Mutating a Minibinder Against Acyl Carrier Protein

The target was an acyl carrier protein from Rickettsiales, a member of the family that carries growing chains during fatty acid synthesis. Its site was a largely helical surface, with nonpolar side chains set among acidic ones.

Target sequence: MSENIEQKIIAPSVDTLKNDDVKALDRAKIEQKIIQIVAETLRIDETKISLGSKFGDDLAADSLDLVELMMAIEEAFKCDIPDTETKKISTVADAVDYVTKHLNS

Starting binder, a 91-residue minibinder: DIIEEIMFELLLIARKELKKIAREEGLNADEKRRILRRMRKEIKAIVRDYIRDNNIDDFSPGNRDELRRDMKRRFRRNRERTFRRKIRKIR

Co-folded model of the target and the binder:
């Protein structure tokens, strides 16, 4: 009887293409895409962006930047962000939370 | 800053109207962004000119709320004509 525990511990294959997962986006992928969109729209280095970054206070986004950013996110994810929700989105994490909720629900 | 607060509110109104017109006119993403940038310049001038022309210098919370409401009402009244003018200049 061979000892498989130490030599043959098989990590589960990460098969993200299972049919049940095709319609849902991984939160990590949404985070990466939104950070890319923020960097492109605000013309800043991605390394300066974190999930806790506040668009206004930390990333120096003005009112036009915020509206353009929300439009870019809507286009990338094929979603709608109403004005009432746009006013609640202050940080990168807020944008990620919104998109994650509305793509997976 | 009250001017930036008003700018945000008016730009949200502009985005909503722009989405409607973009569907009707077939505007692409770049055209929408250019129109929005032109709207920002015009909105800022309108807000600044209104404050100057009416000698508004008291920005207490009640007066700020009144200014915000008045600017939103004025902008809503004329927004469609303004957008058609901007579309002609872009295209």
């Amino acid at each position: 009887m061979s000892e498989n525990i130490e030599q043959k511990i098989i990590a589960p294959s990460v098969d993200t293409l299972k049919n049940d997962d095709v319609k849902a986006l991984d939160r990590a992928k949404i985070e990466q895409k939104i950070i890319q969109i923020v960097a492109e729209t605000l013309r800043i280095d991605e390394t300066k962006i974190s999930l806790g970054s506040k668009f206004g206070d930390d990333l120096a986004a003005d009112s036009l930047d915020l509206v353009e950013l929300m439009m870019a996110i809507e286009e990338a994810f094929k979603c709608d962000i109403p004005d009432t929700e746009t006013k609640k989105i202050s940080t990168v994490a807020d944008a990620v939370d919104y998109v994650t909720k509305h793509l997976n629900s | 800053d009250i001017i930036e607060e008003i700018m945000f509110e008016l730009l949200l109104i502009a985005r909503k109207e722009l989405k409607k017109i973009a569907r009707e006119e077939g505007l692409n993403a770049d055209e929408k962004r250019r129109i929005l940038r032109r709207m920002r310049k015009e909105i800022k001038a309108i807000v600044r000119d209104y404050i100057r022309d009416n000698n508004i210098d008291d920005f207490s919370p009640g007066n700020r709320d009144e200014l915000r409401r008045d600017m939103k009402r004025r902008f809503r009244r004329n927004r469609e004509r303004t957008f058609r003018r901007k579309i002609r200049k872009i295209r």

The binder's first two helices lay across the target's L64, V67 and M71, a patch bordered by D62, E68, E74, E75, D80 and D83. All mutations below were in the binder, and the partners they touched belonged to the target. Nothing was measured: both the structures and the effects on binding were computed predictions.

1. The first step combined R15→K, L36→F and N63→I. R15 had packed on V67 and M71, formed salt bridges with E74 and D83, and hydrogen-bonded to T86 and the I81 backbone. L36 had touched L64 and V67, while the binder's N63 had no lasting partner. With these mutations, the binder was expected to bind less tightly. F36 reached V67, E68 and M71, and I63 stayed unengaged. K15 kept its packing but, of its polar partners, only E74. Lysine's amine cannot span as many acceptors as arginine's guanidinium group, a plausible cause, though not an isolated one.

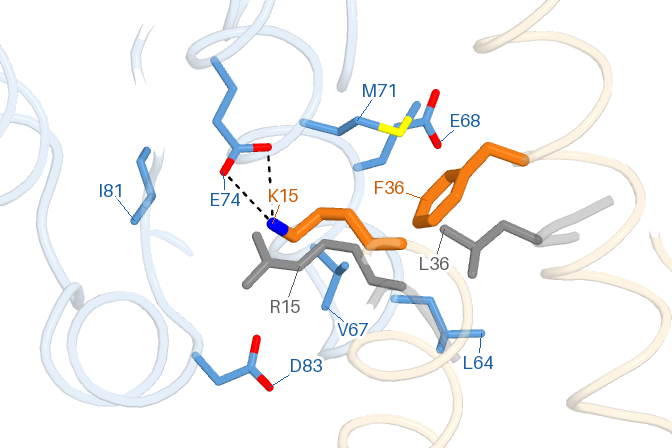
R15→K and L36→F near the target's V67, M71, E74 and D83, with old side chains gray, new ones orange and target residues blue. These views use one predicted model apiece and draw its polar contacts as dashes; some don't hold up in repeat predictions, and the text doesn't count them.

2. L11→I, R37→E and R40→Q came next. L11 had rested on S63 and L64, R37 had paired with E68, and R40 had paired with D62 while lying against L64. These mutations likely made the binder far looser than the starting design. No reliable bound arrangement emerged. Removing positive charge and adding negative charge opposite an acidic surface probably replaced attraction with repulsion.

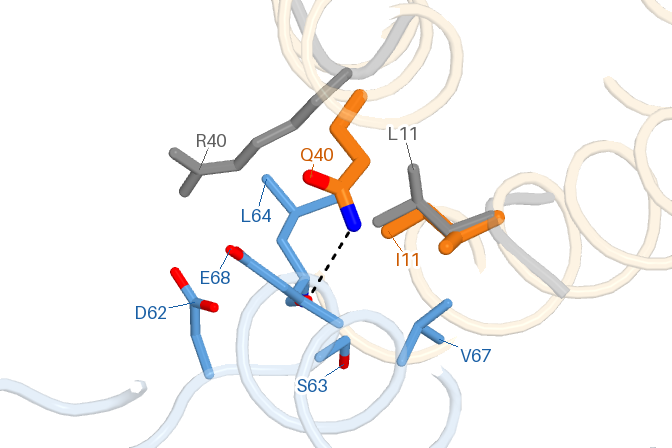
L11→I and R40→Q beside the target's D62, S63, L64 and E68.

3. This step paired L12→R with R15→A. L12 had packed against D83, T86 and K87, beside the polar network of R15. Against the starting design, the variant lost on predicted affinity. A15 only grazed V67 and M71, while R12 took over E74, D83 and the I81 backbone. An arginine one helical turn away apparently could not replace the original leucine and arginine together.

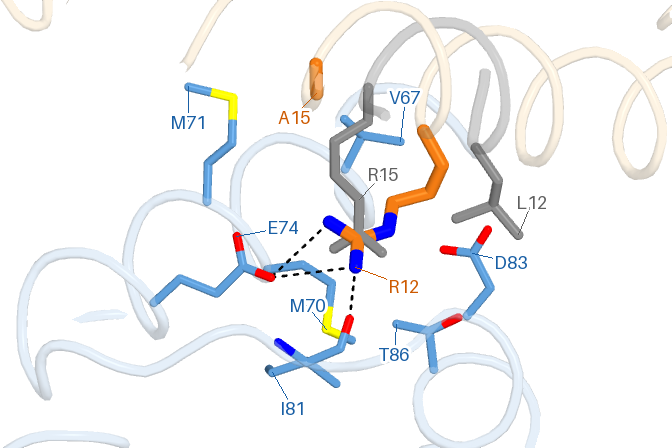
L12→R and R15→A with the target's V67, M71, E74, I81 and D83.

4. F8→H changed a ring that had packed on S63, L66 and V67. For this variant, computed affinity fell. H8 touched S63 and hydrogen-bonded to it through its backbone, but left L66 and V67, and the binder's E9 lost its salt bridge with K87. A polar ring probably suited this partly nonpolar surface poorly.

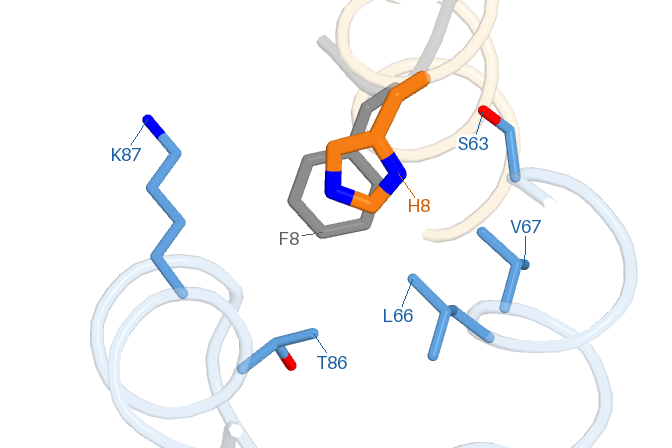
F8→H near the target's S63, L66 and V67.

5. L36→M replaced the leucine lying on L64 and V67. Following this mutation, the binder was predicted to hold the target about as tightly as before. M36 merely brushed those residues, suggesting that the leucine's packing there had contributed little. The starting design remained the best so far.

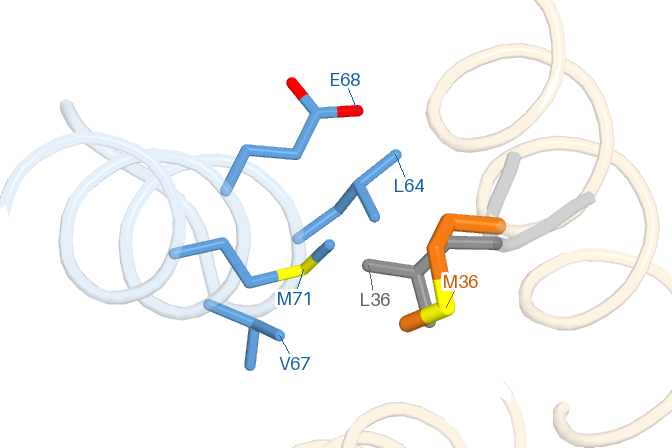
L36→M facing the target's L64, V67, E68 and M71.

6. M7→H, R85→E and R91→Q were made together. M7 had just reached S63, and neither arginine had a persistent target contact. With these mutations, the binder was expected to bind less tightly. H7 grazed L64, E85 and Q91 stayed clear, and the binder lost E9's pairing with K87 and E4's backbone bond to S63. The new side chains' contacts did not explain the result, though reduced positive charge may have mattered.

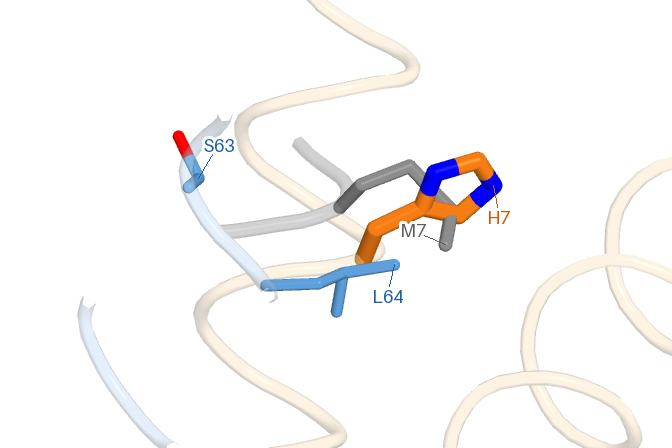
M7→H beside the target's S63 and L64.

7. L11→G removed the side chain resting on S63 and L64. The mutation likely made the binder tighter. G11 scarcely met L64 and V67, but the binder's M7 now packed on L64, and F8 reached T86 and K87, although E9's salt bridge was lost. Glycine usually destabilizes a helix, but here removing bulk may have let the helix settle more favorably against the target. This became the best design so far.

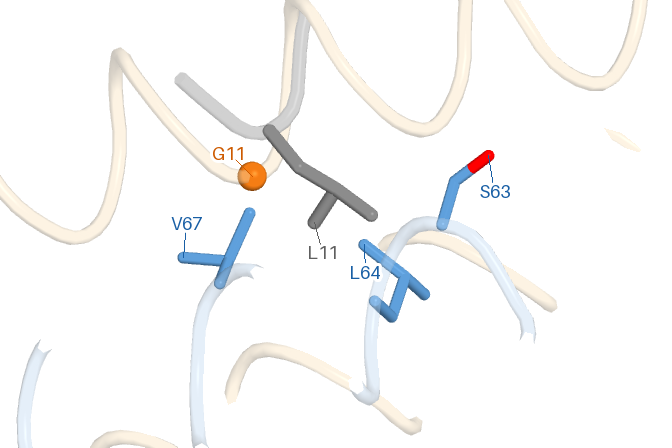
L11→G opposite the target's S63, L64 and V67.

8. F8→Y and K19→R were tried on the G11 design. F8 had covered S63, V67, T86 and K87, and K19 had paired with E74 and D80. Against the best design so far, the variant lost on predicted affinity. Both replacements kept those partners, but the binder's R15 lost its bond to T86, K32 left M71, and R37 stopped packing on E68. The larger side chains may have nudged the interface out of register.

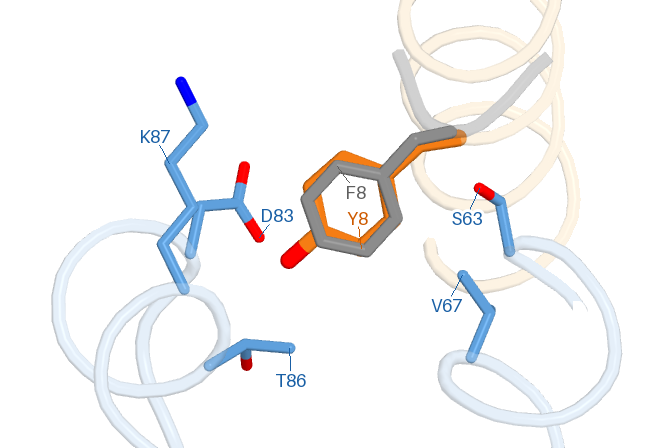
F8→Y among the target's S63, V67, T86 and K87.

9. E4→Q neutralized a residue hydrogen-bonded to the side chain and backbone of S63. For this variant, computed affinity stayed about level. Q4 still bonded to S63, though no longer to its backbone, so the negative charge seemed dispensable. E4 was retained.

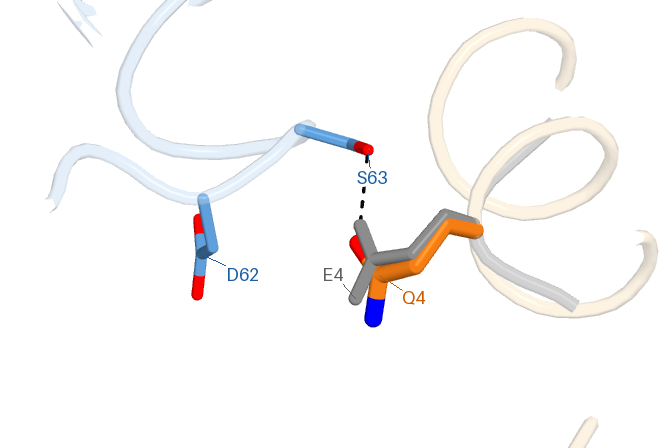
E4→Q next to the target's D62 and S63.

10. R76→A shortened a residue on the third helix that had no regular target contact. Following this mutation, the binder was predicted to bind about as tightly as the best design so far. A76 also stayed off the target, consistent with a position outside the interface. The mutation was not kept.

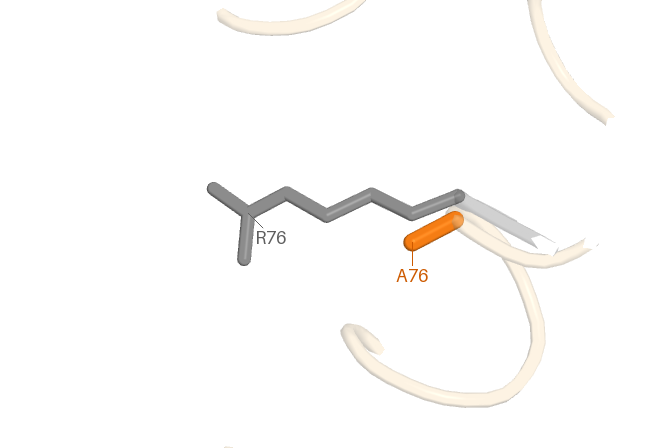
R76→A, with no target residue close enough to be drawn.

11. E4→K and F8→I altered the hydrogen-bonding partner of S63 and the ring covering S63, V67, T86 and K87. With this pair, the binder was expected to bind less tightly. K4 hardly reached S63, I8 held only S63 and K87, and the binder's R15 lost its bond to T86. The missing hydrogen bonds or isoleucine's branching close to the backbone could each have been responsible.

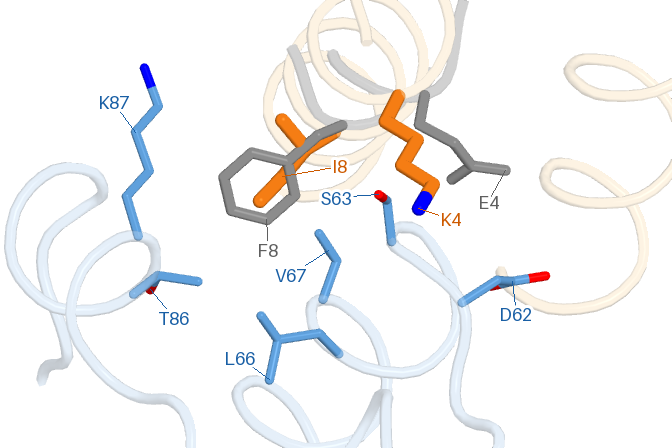
F8→I and E4→K near the target's S63, V67, T86 and K87.

12. This step combined E4→A, L18→F and A29→G. E4 had bonded to S63, L18 had packed on M71, and A29 on E75. The mutations likely made the binder looser. A4 kept only the bond from its own backbone, F18 made glancing contact with M71, and G29 lost E75. The binder's L12 and K32 also slipped off V67 and M71, respectively. Several small losses may have added up.

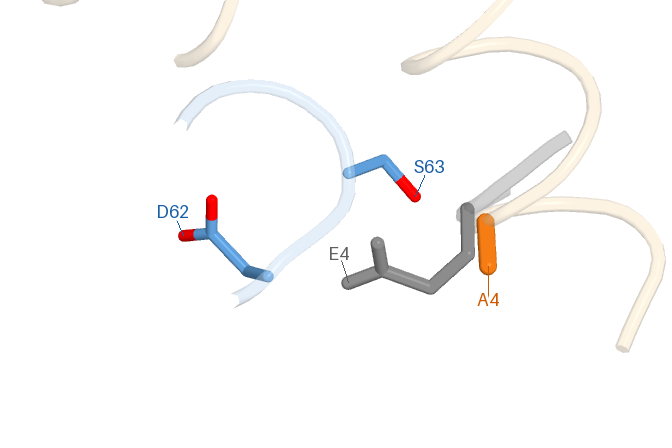
E4→A beside the target's D62 and S63.

13. R15→E, L36→V and R40→E followed. R15 had held its network around E74 and D83, L36 now lay on E68 and M71, and R40 had paired with D62, D65 and E68 while touching L64. Against the best design so far, the variant lost heavily on predicted affinity. The complex could not be modelled with confidence. As in step 2, repulsion was the likely cause, since glutamates had been placed where the target offered clusters of carboxylates.

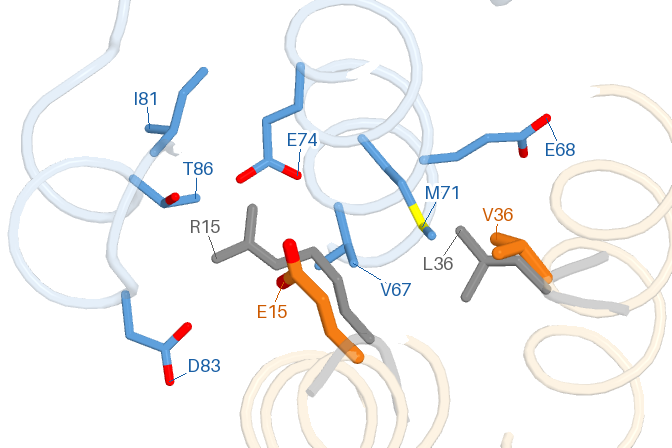
R15→E and L36→V laid onto the earlier design's pose, near the target's E68, M71, E74 and D83.

14. F8→L, R40→K and R68→L were combined. F8 had spanned S63, V67, T86 and K87, R40 had engaged D62, L64, D65 and E68, and the binder's R68 had no stable partner. For this variant, computed affinity rose. L8 packed on S63 and K87, K40 kept all its predecessor's partners except D62, and L68 stayed off the target. The binder's E9 regained K87, and M7 reached D62. Smaller side chains that stayed nonpolar at 8 and positive at 40 may have fitted better, but no mutation could be credited alone. All three were carried forward.

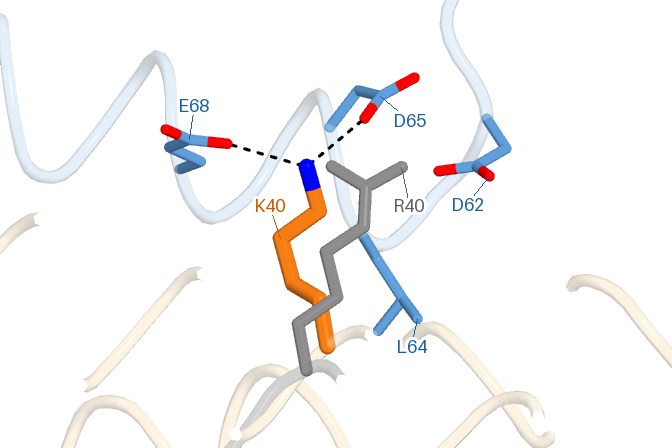
R40→K with the target's D62, L64, D65 and E68.

15. M7→H and L36→F were then made together. M7 had packed on D62 and L64, and L36 on E68 and M71. Following these mutations, the binder was predicted to bind more tightly. H7 kept L64, while F36 added V67, its broad ring plausibly covering more of the nonpolar patch. Both mutations had appeared in unfavorable combinations, in steps 6 and 1, so a group's outcome was a poor guide to its members. The pair joined the best design so far.

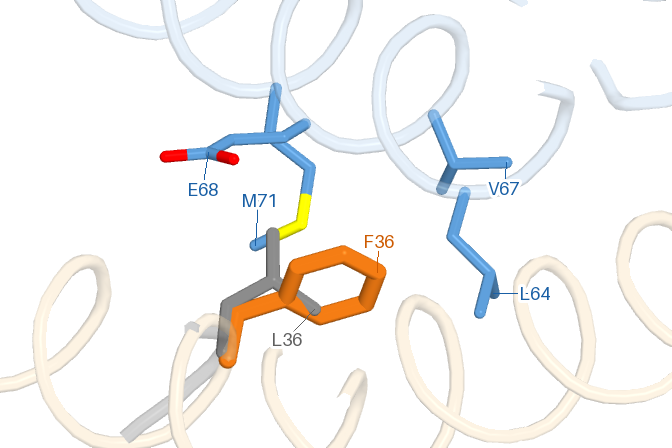
L36→F against the target's L64, V67, E68 and M71.

16. E4→D shortened the side chain bonded to S63. With this mutation, the binder was expected to bind about as tightly as before. D4 lost the bond from its own backbone but still reached the serine's side chain and backbone, which apparently sufficed. E4 stayed.

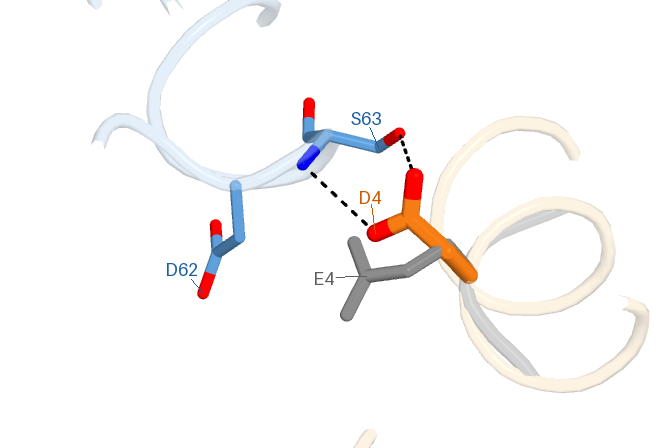
E4→D near the target's D62 and S63.

17. E4→Q was paired with R33→K. E4 had bonded to S63, and R33 had only skirted E68. The pair likely made the binder neither tighter nor looser. Q4 preserved the bonds to S63, and K33 formed a salt bridge with the target's E40, perhaps too peripheral to help. Neither was adopted.

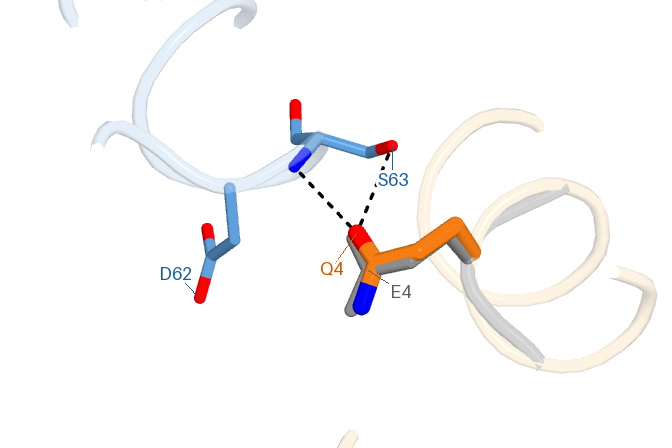
E4→Q alongside the target's D62 and S63.

18. E4→Q was tested alone, again changing the partner of S63. Against the best design so far, the variant roughly tied on predicted affinity. Q4 reproduced the glutamate's hydrogen bonds, supporting the inference that this position called for a polar group more than a charge. E4 was kept.

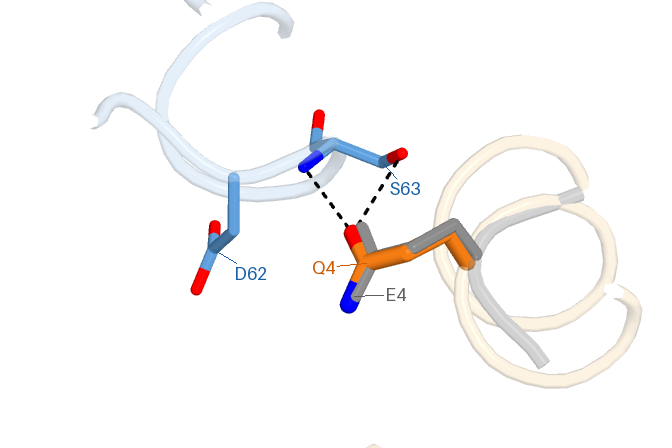
E4→Q with the target's D62 and S63.

The best design overall came from step 15. It carried M7→H, F8→L, L11→G, L36→F, R40→K and R68→L, and was predicted, with a confidently modelled interface, to bind far more tightly than the starting design.

Final sequence: DIIEEIHLELGLIARKELKKIAREEGLNADEKRRIFRRMKKEIKAIVRDYIRDNNIDDFSPGNRDELLRDMKRRFRRNRERTFRRKIRKIR

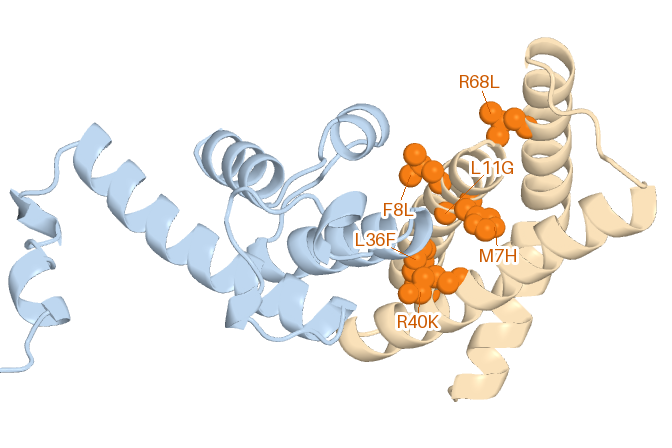
The whole final complex, with the target pale blue, the binder pale orange and side chains that differ from the start as orange spheres.

The predictions favored a binder that covered the target's nonpolar patch and met its acidic rim with positive charge. On the binder's first helix, this meant arginine at 15, bonded to the target's E74, D83, T86 and I81 backbone, with leucines at 12 and 18 and lysine at 19. Position 11 did better with glycine than leucine. Position 8 carried leucine in the best design, and position 4 accepted glutamate, glutamine or aspartate as a partner for the target's S63.

On the second helix, the favored design placed phenylalanine at 36 over the target's V67 and M71. The binder's H7 and I43 covered the target's L64, while its K32, R37, K40 and K44 paired with the target's E75, E68, D65 and D62. Many of these choices were never tested singly. The predictions argued most strongly against acidic residues at binder positions 15, 37 and 40, which featured in the combinations that fared worst. They also disfavored histidine at 8, and every variant that replaced R15.